Client: The site on this GYD domain-containing protein is mostly helical, with charged side chains mixed among hydrophobic ones. How can a nanobody cover the greasy parts without leaving buried charges unpartnered?

The target: MATYVMLTNLTDEGRKTVKANPKRLKEVNKEVEAMGVKILAQYALLGPYDFINILEAPDNKTITKVALELGSRGTLQTMTMAAMPVDELSE

The starting nanobody: QVQLQESGGGLVMTGGSLRLSCAVSGRTFSISALAWFRQAPGKEREFVSGMGLLTGFTYSADSVKDRFTISRDKTKNTVYLQMNSLKPEDTAVYYCAAIDKSRLGFMGSSDIYDYWGQGTQVTVSS

Predicted starting complex, target first:
């Protein structure tokens, strides 16, 4: 299992969806978890990105499929980074 | 415009198998996901199994995940539902559905699907 940071932005279509039906944001979480990714933490942001997600996934292939599937509907754009605890660098 | 046509329904004994087909025609390149839903008499339509067409990701409802398998023939624009170990409670009209428009949501939620087929009856007898 590896840790990832995913920054997301709503597109114009995504913002329209959230305005019309705010519960849809949490429904996206169900789909992400159905694809084998665990959401460790999630925050709404101020600034150039709308959300940050701290994710746990078995491998790069799994997280790549999530990013592609989310982007395929045109409601989100994602930026994903591999991550690790800072303490692992001191060992 | 996307058109969905289900086939393969019928009468089968408990413990039997059926394979449903959903033929997809029209402007198919914009379809992001396909799924099967079912509706039994007097019940709400419920999600059965679905597939993301870009990645091949599949997801099935807990009640069927060890008995039903969704698959795709990449060359024929056809999605299948293999139903094994059928039970009387699987009796329903089965619908194929597709997501064509931008929708934020969960594949298991019927309200994000833009196109629906006419349905095919599956009847499981004791």
């Amino acid at each position: 299992m590896a840790t990832y940071v995913m920054l997301t932005n709503l597109t114009d279509e995504g913002r329209k969806t959230v305005k019309a039906n705010p519960k849809r944001l949490k429904e996206v979480n169900k789909e992400v978890e159905a694809m084998g990714v665990k959401i460790l933490a999630q925050y709404a942001l101020l600034g150039p990105y709308d959300f940050i997600n701290i994710l746990e996934a078995p491998d790069n292939k799994t997280i790549t499929k999530v990013a592609l599937e989310l982007g395929s509907r045109g409601t989100l754009q994602t930026m994903t980074m591999a991550a690790m605890p800072v303490d692992e660098l001191s060992e | 415009q996307v058109q969905l046509q289900e086939s393969g329904g019928g009468l089968v004994m408990t413990g039997g198998s059926l394979r449903l087909s959903c033929a997809v025609s029209g402007r198919t390149f914009s379809i992001s996901a396909l799924a099967w839903f079912r509706q039994a008499p007097g019940k709400e339509r419920e999600f059965v199994s679905g597939m993301g067409l870009l990645t091949g990701f599949t997801y099935s409802a807990d009640s069927v995940k060890d008995r039903f398998t969704i698959s795709r023939d990449k060359t024929k624009n056809t999605v299948y539902l293999q139903m094994n170990s059928l039970k009387p409670e699987d009796t329903a009209v089965y619908y194929c559905a597709a997501i064509d428009k931008s929708r934020l949501g969960f594949m298991g939620s019927s309200d994000i699907y833009d196109y629906w087929g006419q349905g095919t009856q599956v009847t499981v007898s004791s």

Consultant: Every structure and binding outcome here is a prediction from a modeled complex, not a measurement. Numbering runs sequentially along each chain, not by an antibody scheme. Changes are always in the binder, and each mutant is made from and compared with the incumbent, the best design so far.

Client: The starting design has no reliable pose, so its contacts are unknown. What does G105S do in CDR3?

Consultant: It is inferior by the score. The pose remains uncertain, so contacts offer no explanation, and the starting design stays.

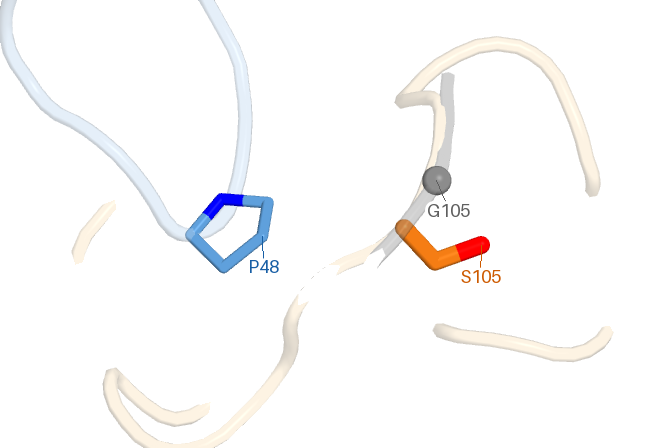
G105S near target Pro48, with the old binder laid onto the new pose; in close-ups, old side chains are gray, new ones orange and target residues blue. Dashes in these pictures mark polar contacts in a single prediction; the text counts only contacts that most of the models share.

Client: What about F57Y+S102G, in CDR2 and CDR3, again with no known contacts?

Consultant: This mutant is superior by the score and becomes the incumbent. A credible pose appears: Tyr57 hydrogen-bonds to target Glu31 and lies against Glu31, Met35 and Glu69. Gly102 bonds through its backbone to target Thr17 and to the backbone of Arg73. The added hydroxyl and a more flexible loop could both help.

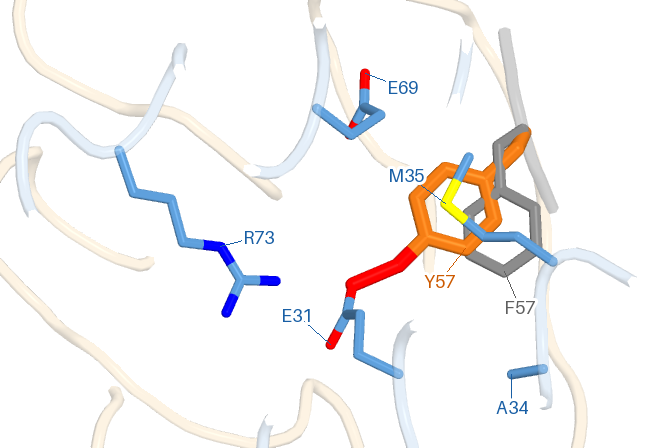
F57Y with target Glu31, Ala34, Met35, Glu69 and Arg73.

Client: In L54V+G108A, CDR2's Leu54 rests on target Leu68 and Ser72, while CDR3's Gly108 has no lasting contact.

Consultant: The pair is predicted to be advantageous and is kept. Val54 retains only Ser72, Ala108 makes no steady contact, and binder Ser32 loses target Arg73. Contacts don't explain the gain; alanine might stiffen the loop.

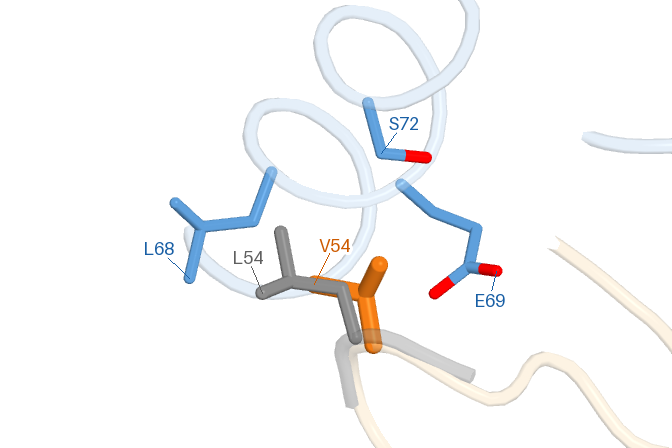
L54V with target Leu68, Glu69 and Ser72.

Client: L104W+S109Q alters CDR3. Leu104 nestles among target Thr17, Arg24, Val28, Thr75 and Leu76, and Ser109 hydrogen-bonds to Glu27.

Consultant: The prediction is severely damaging, and no reliable pose survives. Tryptophan may overfill the leucine's pocket, or glutamine may be too long for serine's bond.

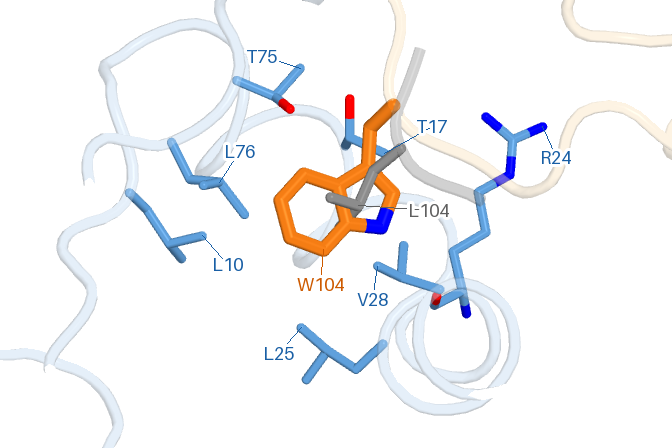
L104W with target Leu10, Thr17, Arg24, Leu25, Val28, Thr75 and Leu76.

Client: And T55E+F106R? CDR2's Thr55 touches target Lys65, Leu68 and Glu69, hydrogen-bonding to the last. CDR3's Phe106 lies across Glu27, Lys30, Glu31 and Ala34.

Consultant: Far inferior by the score, with the pose now uncertain. Glu55 would probably repel target Glu69, and arginine gives up a ring that may suit the aliphatic stems of those charged helix residues.

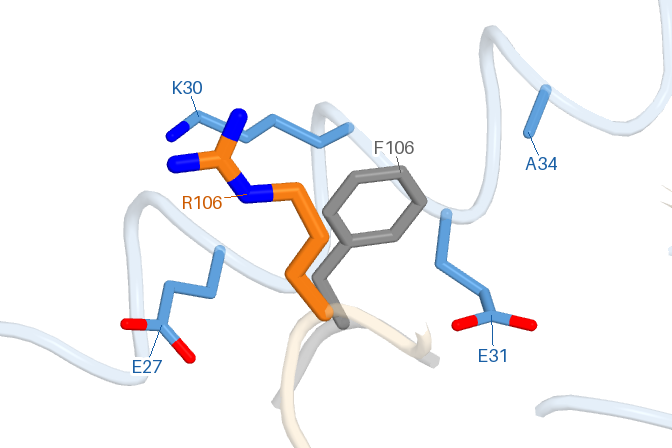
F106R laid onto the earlier design's pose, with target Glu27, Lys30, Glu31 and Ala34.

Client: How does G52V+S109D fare? CDR2's Gly52 only grazes target Glu69, and Ser109 bonds to Glu27.

Consultant: It is predicted to be very damaging. The model no longer places the binder confidently. Aspartate would face another acid, and valine may crowd CDR2; either could be responsible.

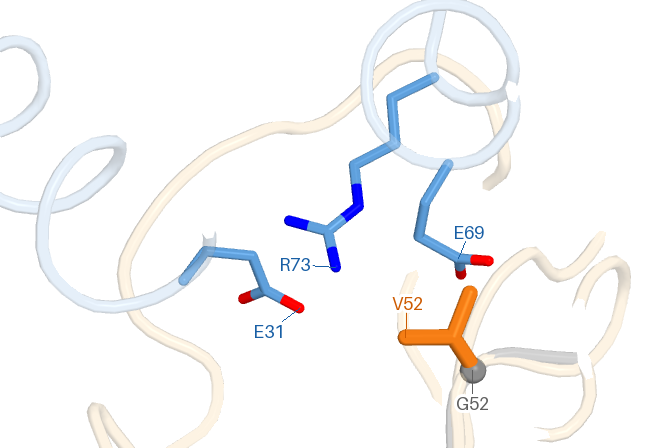
G52V laid onto the earlier design's pose, with target Glu31, Glu69 and Arg73.

Client: L104Y+I112H changes the pocket leucine and CDR3's Ile112, which leans on target Arg24.

Consultant: By the score it is much inferior, and it has no dependable pose. A large ring may again fit the pocket poorly, though losing isoleucine's packing could matter as much.

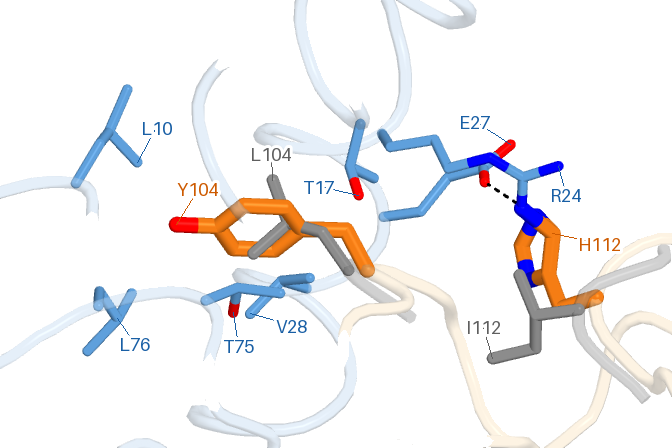
L104Y+I112H with target Leu10, Thr17, Arg24, Glu27, Val28, Thr75 and Leu76.

Client: Consider L53Y in CDR2, where leucine just brushes target Glu69.

Consultant: The change is predicted to be advantageous, giving a new incumbent. Tyr53 also hardly reaches Glu69, so contacts don't account for it. It may support the loop's shape.

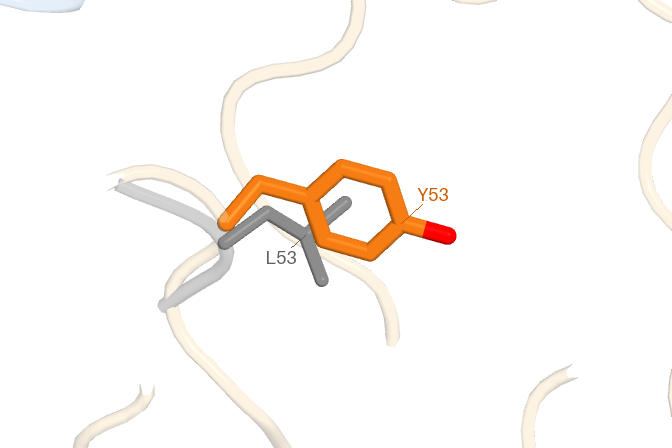
L53Y, with no target residue close enough to be drawn.

Client: What of R103D+F106N? CDR3's Arg103 skims target Arg73 and Thr75, and Phe106 covers the helix from Glu27 to Ala34.

Consultant: This mutant is far inferior by the score. Its pose is unreliable. Asparagine probably cannot replace the ring's broad packing, but the charge reversal may contribute too.

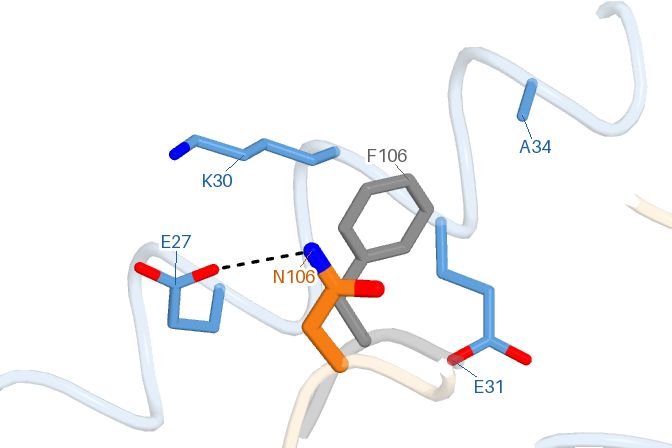
F106N with target Glu27, Lys30, Glu31 and Ala34.

Client: S32I is in CDR1, where serine currently touches target Arg73.

Consultant: The prediction is damaging. Ile32 still touches Arg73, and binder Asp111 gains a backbone hydrogen bond to target Arg24, so the contacts leave the decline unexplained. A small polar residue may suit this spot better.

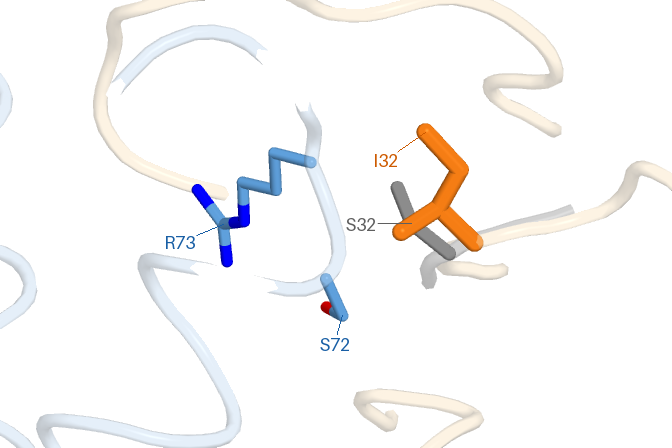
S32I with target Ser72 and Arg73.

Client: In Y53F+G102R, Tyr53 is scarcely in contact with target Glu69, and Gly102 pairs backbones with Arg73.

Consultant: It comes out far inferior by the score, without a trustworthy pose. Arg102 would put positive charge beside target Arg73, a plausible cause, although the missing tyrosine hydroxyl cannot be excluded.

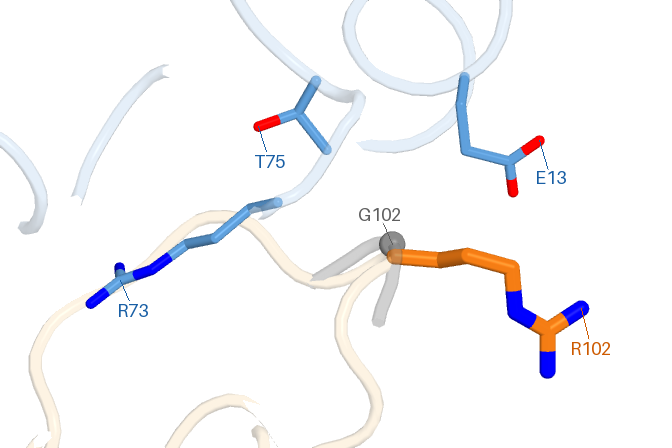
G102R with target Glu13, Arg73 and Thr75.

Client: And K101E+G102Y? CDR3's Lys101 lies against target Arg73, next to that same glycine.

Consultant: This pair is predicted to be damaging. Tyr102 keeps the backbone bond to Arg73 and touches target Glu13 and Gly74, while Glu101 bonds backbone to backbone with Gly74. A side chain can therefore fit at 102 in the model, and the contacts don't reveal the cost.

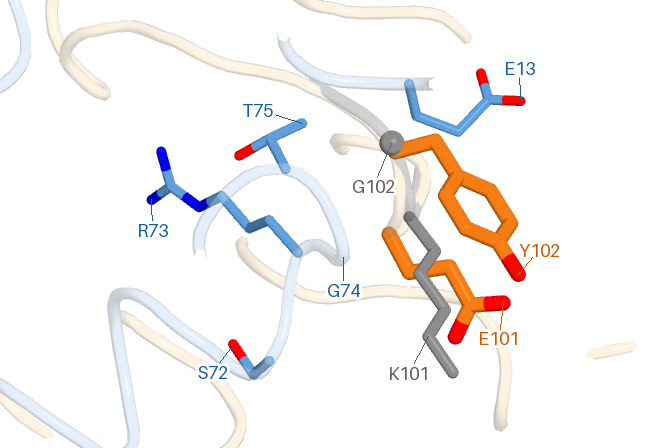
K101E+G102Y with target Glu13, Ser72, Arg73, Gly74 and Thr75.

Client: I99M+D100S changes two CDR3 residues with no persistent target contact.

Consultant: Superior by the score, it takes over as incumbent. Neither new residue makes a steady contact either, so any benefit is probably indirect, perhaps through loop shape or charge.

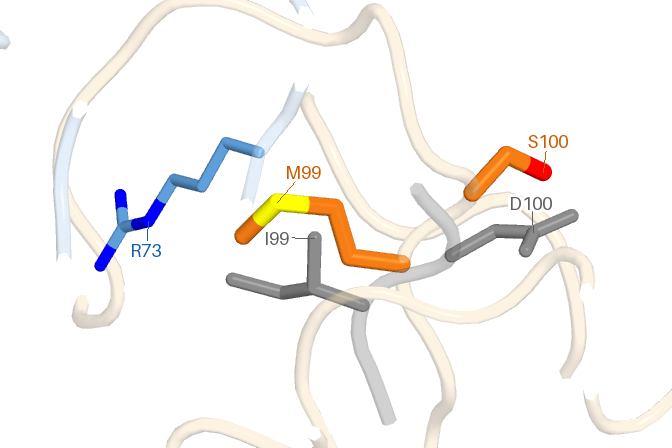
I99M+D100S with target Arg73.

Client: With Y59N+S110R, CDR2's Tyr59 sits on target Ala34, while CDR3's Ser110 holds no contact.

Consultant: The pair is predicted to be tolerated, scoring about level, so the incumbent stays. Asn59 only grazes target Glu31 and Ala34, and Arg110 finds no steady partner. Both positions seem peripheral.

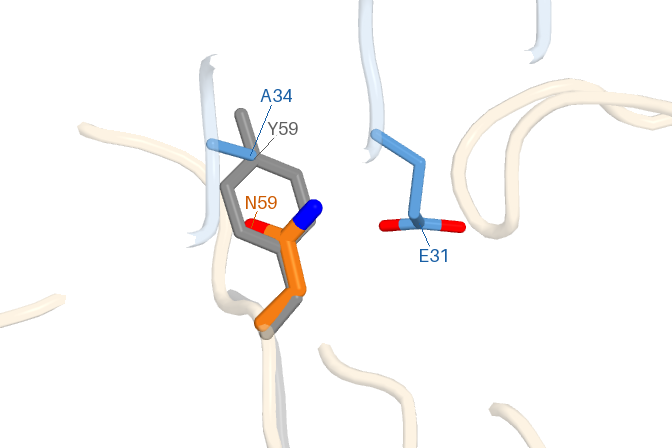
Y59N with target Glu31 and Ala34.

Client: What about I112E alone, replacing the isoleucine against target Arg24?

Consultant: It is predicted to be highly damaging. No convincing pose remains, despite the chance of a salt bridge. Isoleucine probably packs against arginine's aliphatic stem, which would fit the histidine mutant's result too.

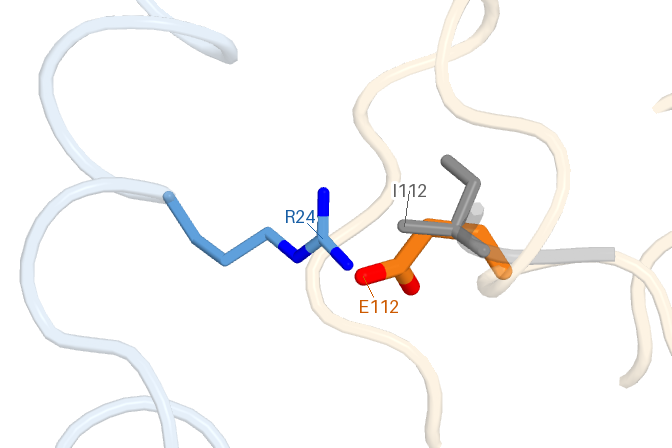
I112E with target Arg24.

Client: Y57G+F106W changes two rings. Tyr57 bonds to target Glu31 and touches Met35 and Glu69; Phe106 covers Glu27, Lys30, Glu31 and Ala34.

Consultant: The mutant is much inferior by the score. Trp106 keeps the same partners, whereas Gly57 has no steady contact. That points toward the lost tyrosine, without proving tryptophan harmless.

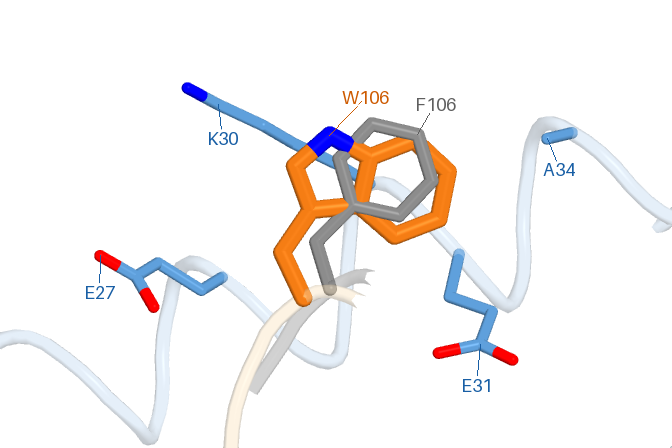
F106W with target Glu27, Lys30, Glu31 and Ala34.

Client: And K101Q+L104E? Lys101 now just skims target Ser72 and Arg73. Leu104 touches Thr17, Arg24, Leu25, Val28 and Thr75, with a backbone bond to Arg24.

Consultant: Severely damaging, the prediction says. Glu104 retains only Thr75, and Gln101 grazes Ser72. Binder Asp111 gains a salt bridge to target Arg24, but Tyr57 loses its bond to Glu31. A charged side chain probably suits this largely hydrophobic pocket poorly.

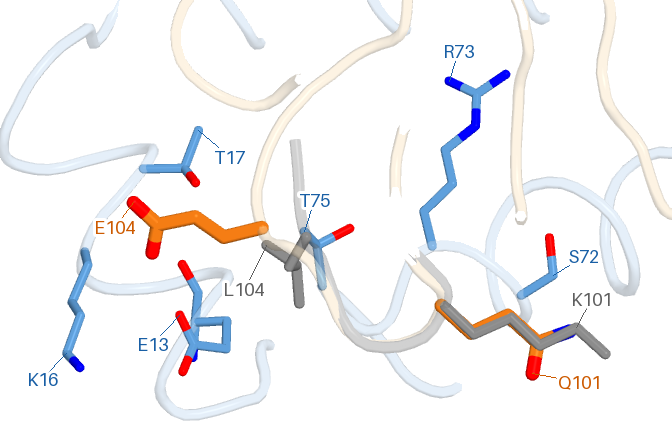
K101Q+L104E, the old binder laid onto the new pose, with target Glu13, Lys16, Thr17, Ser72, Arg73 and Thr75.

Client: Which design is best overall?

Consultant: The one carrying L53Y+L54V+F57Y+I99M+D100S+S102G+G108A. It is far superior to the start by the score, though its predicted interface is only moderately confident.

Its sequence: QVQLQESGGGLVMTGGSLRLSCAVSGRTFSISALAWFRQAPGKEREFVSGMGYVTGYTYSADSVKDRFTISRDKTKNTVYLQMNSLKPEDTAVYYCAAMSKGRLGFMASSDIYDYWGQGTQVTVSS

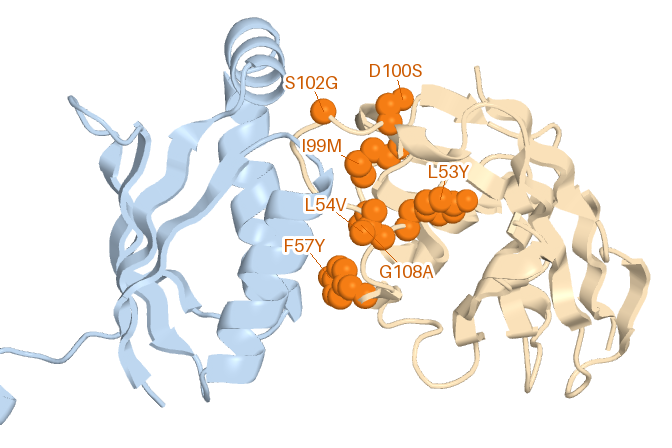
The whole final complex, target pale blue and binder pale orange, with side chains that differ from the start as orange spheres.

Client: So what does this target want from a binder?

Consultant: The predictions favor hydrophobic packing edged with neutral hydrogen bonds. In CDR3, that means a medium aliphatic side chain like Leu104 in the pocket by target Leu25 and Val28, a ring like Phe106 across the helix from Glu27 to Ala34, and Ile112 against Arg24. Small Ser109 bonds to target Glu27, while the backbones of Gly102, Gly105 and Met107 bond to Thr17, Arg73 and Glu31.

In CDR2, they favor hydroxyl-bearing Tyr57 and Thr55 facing target Glu31 and Glu69, with Val54 against Ser72. CDR1's small Ser32 is preferred to isoleucine beside target Arg73.

They disfavor large rings or charge at binder position 104, replacing the rings at 57 or 106 with small or charged residues, arginine at 102, and acids at 55, 109 or 112. Of these warnings, only the one at 112 comes from an isolated change; the others are inferred from pairs.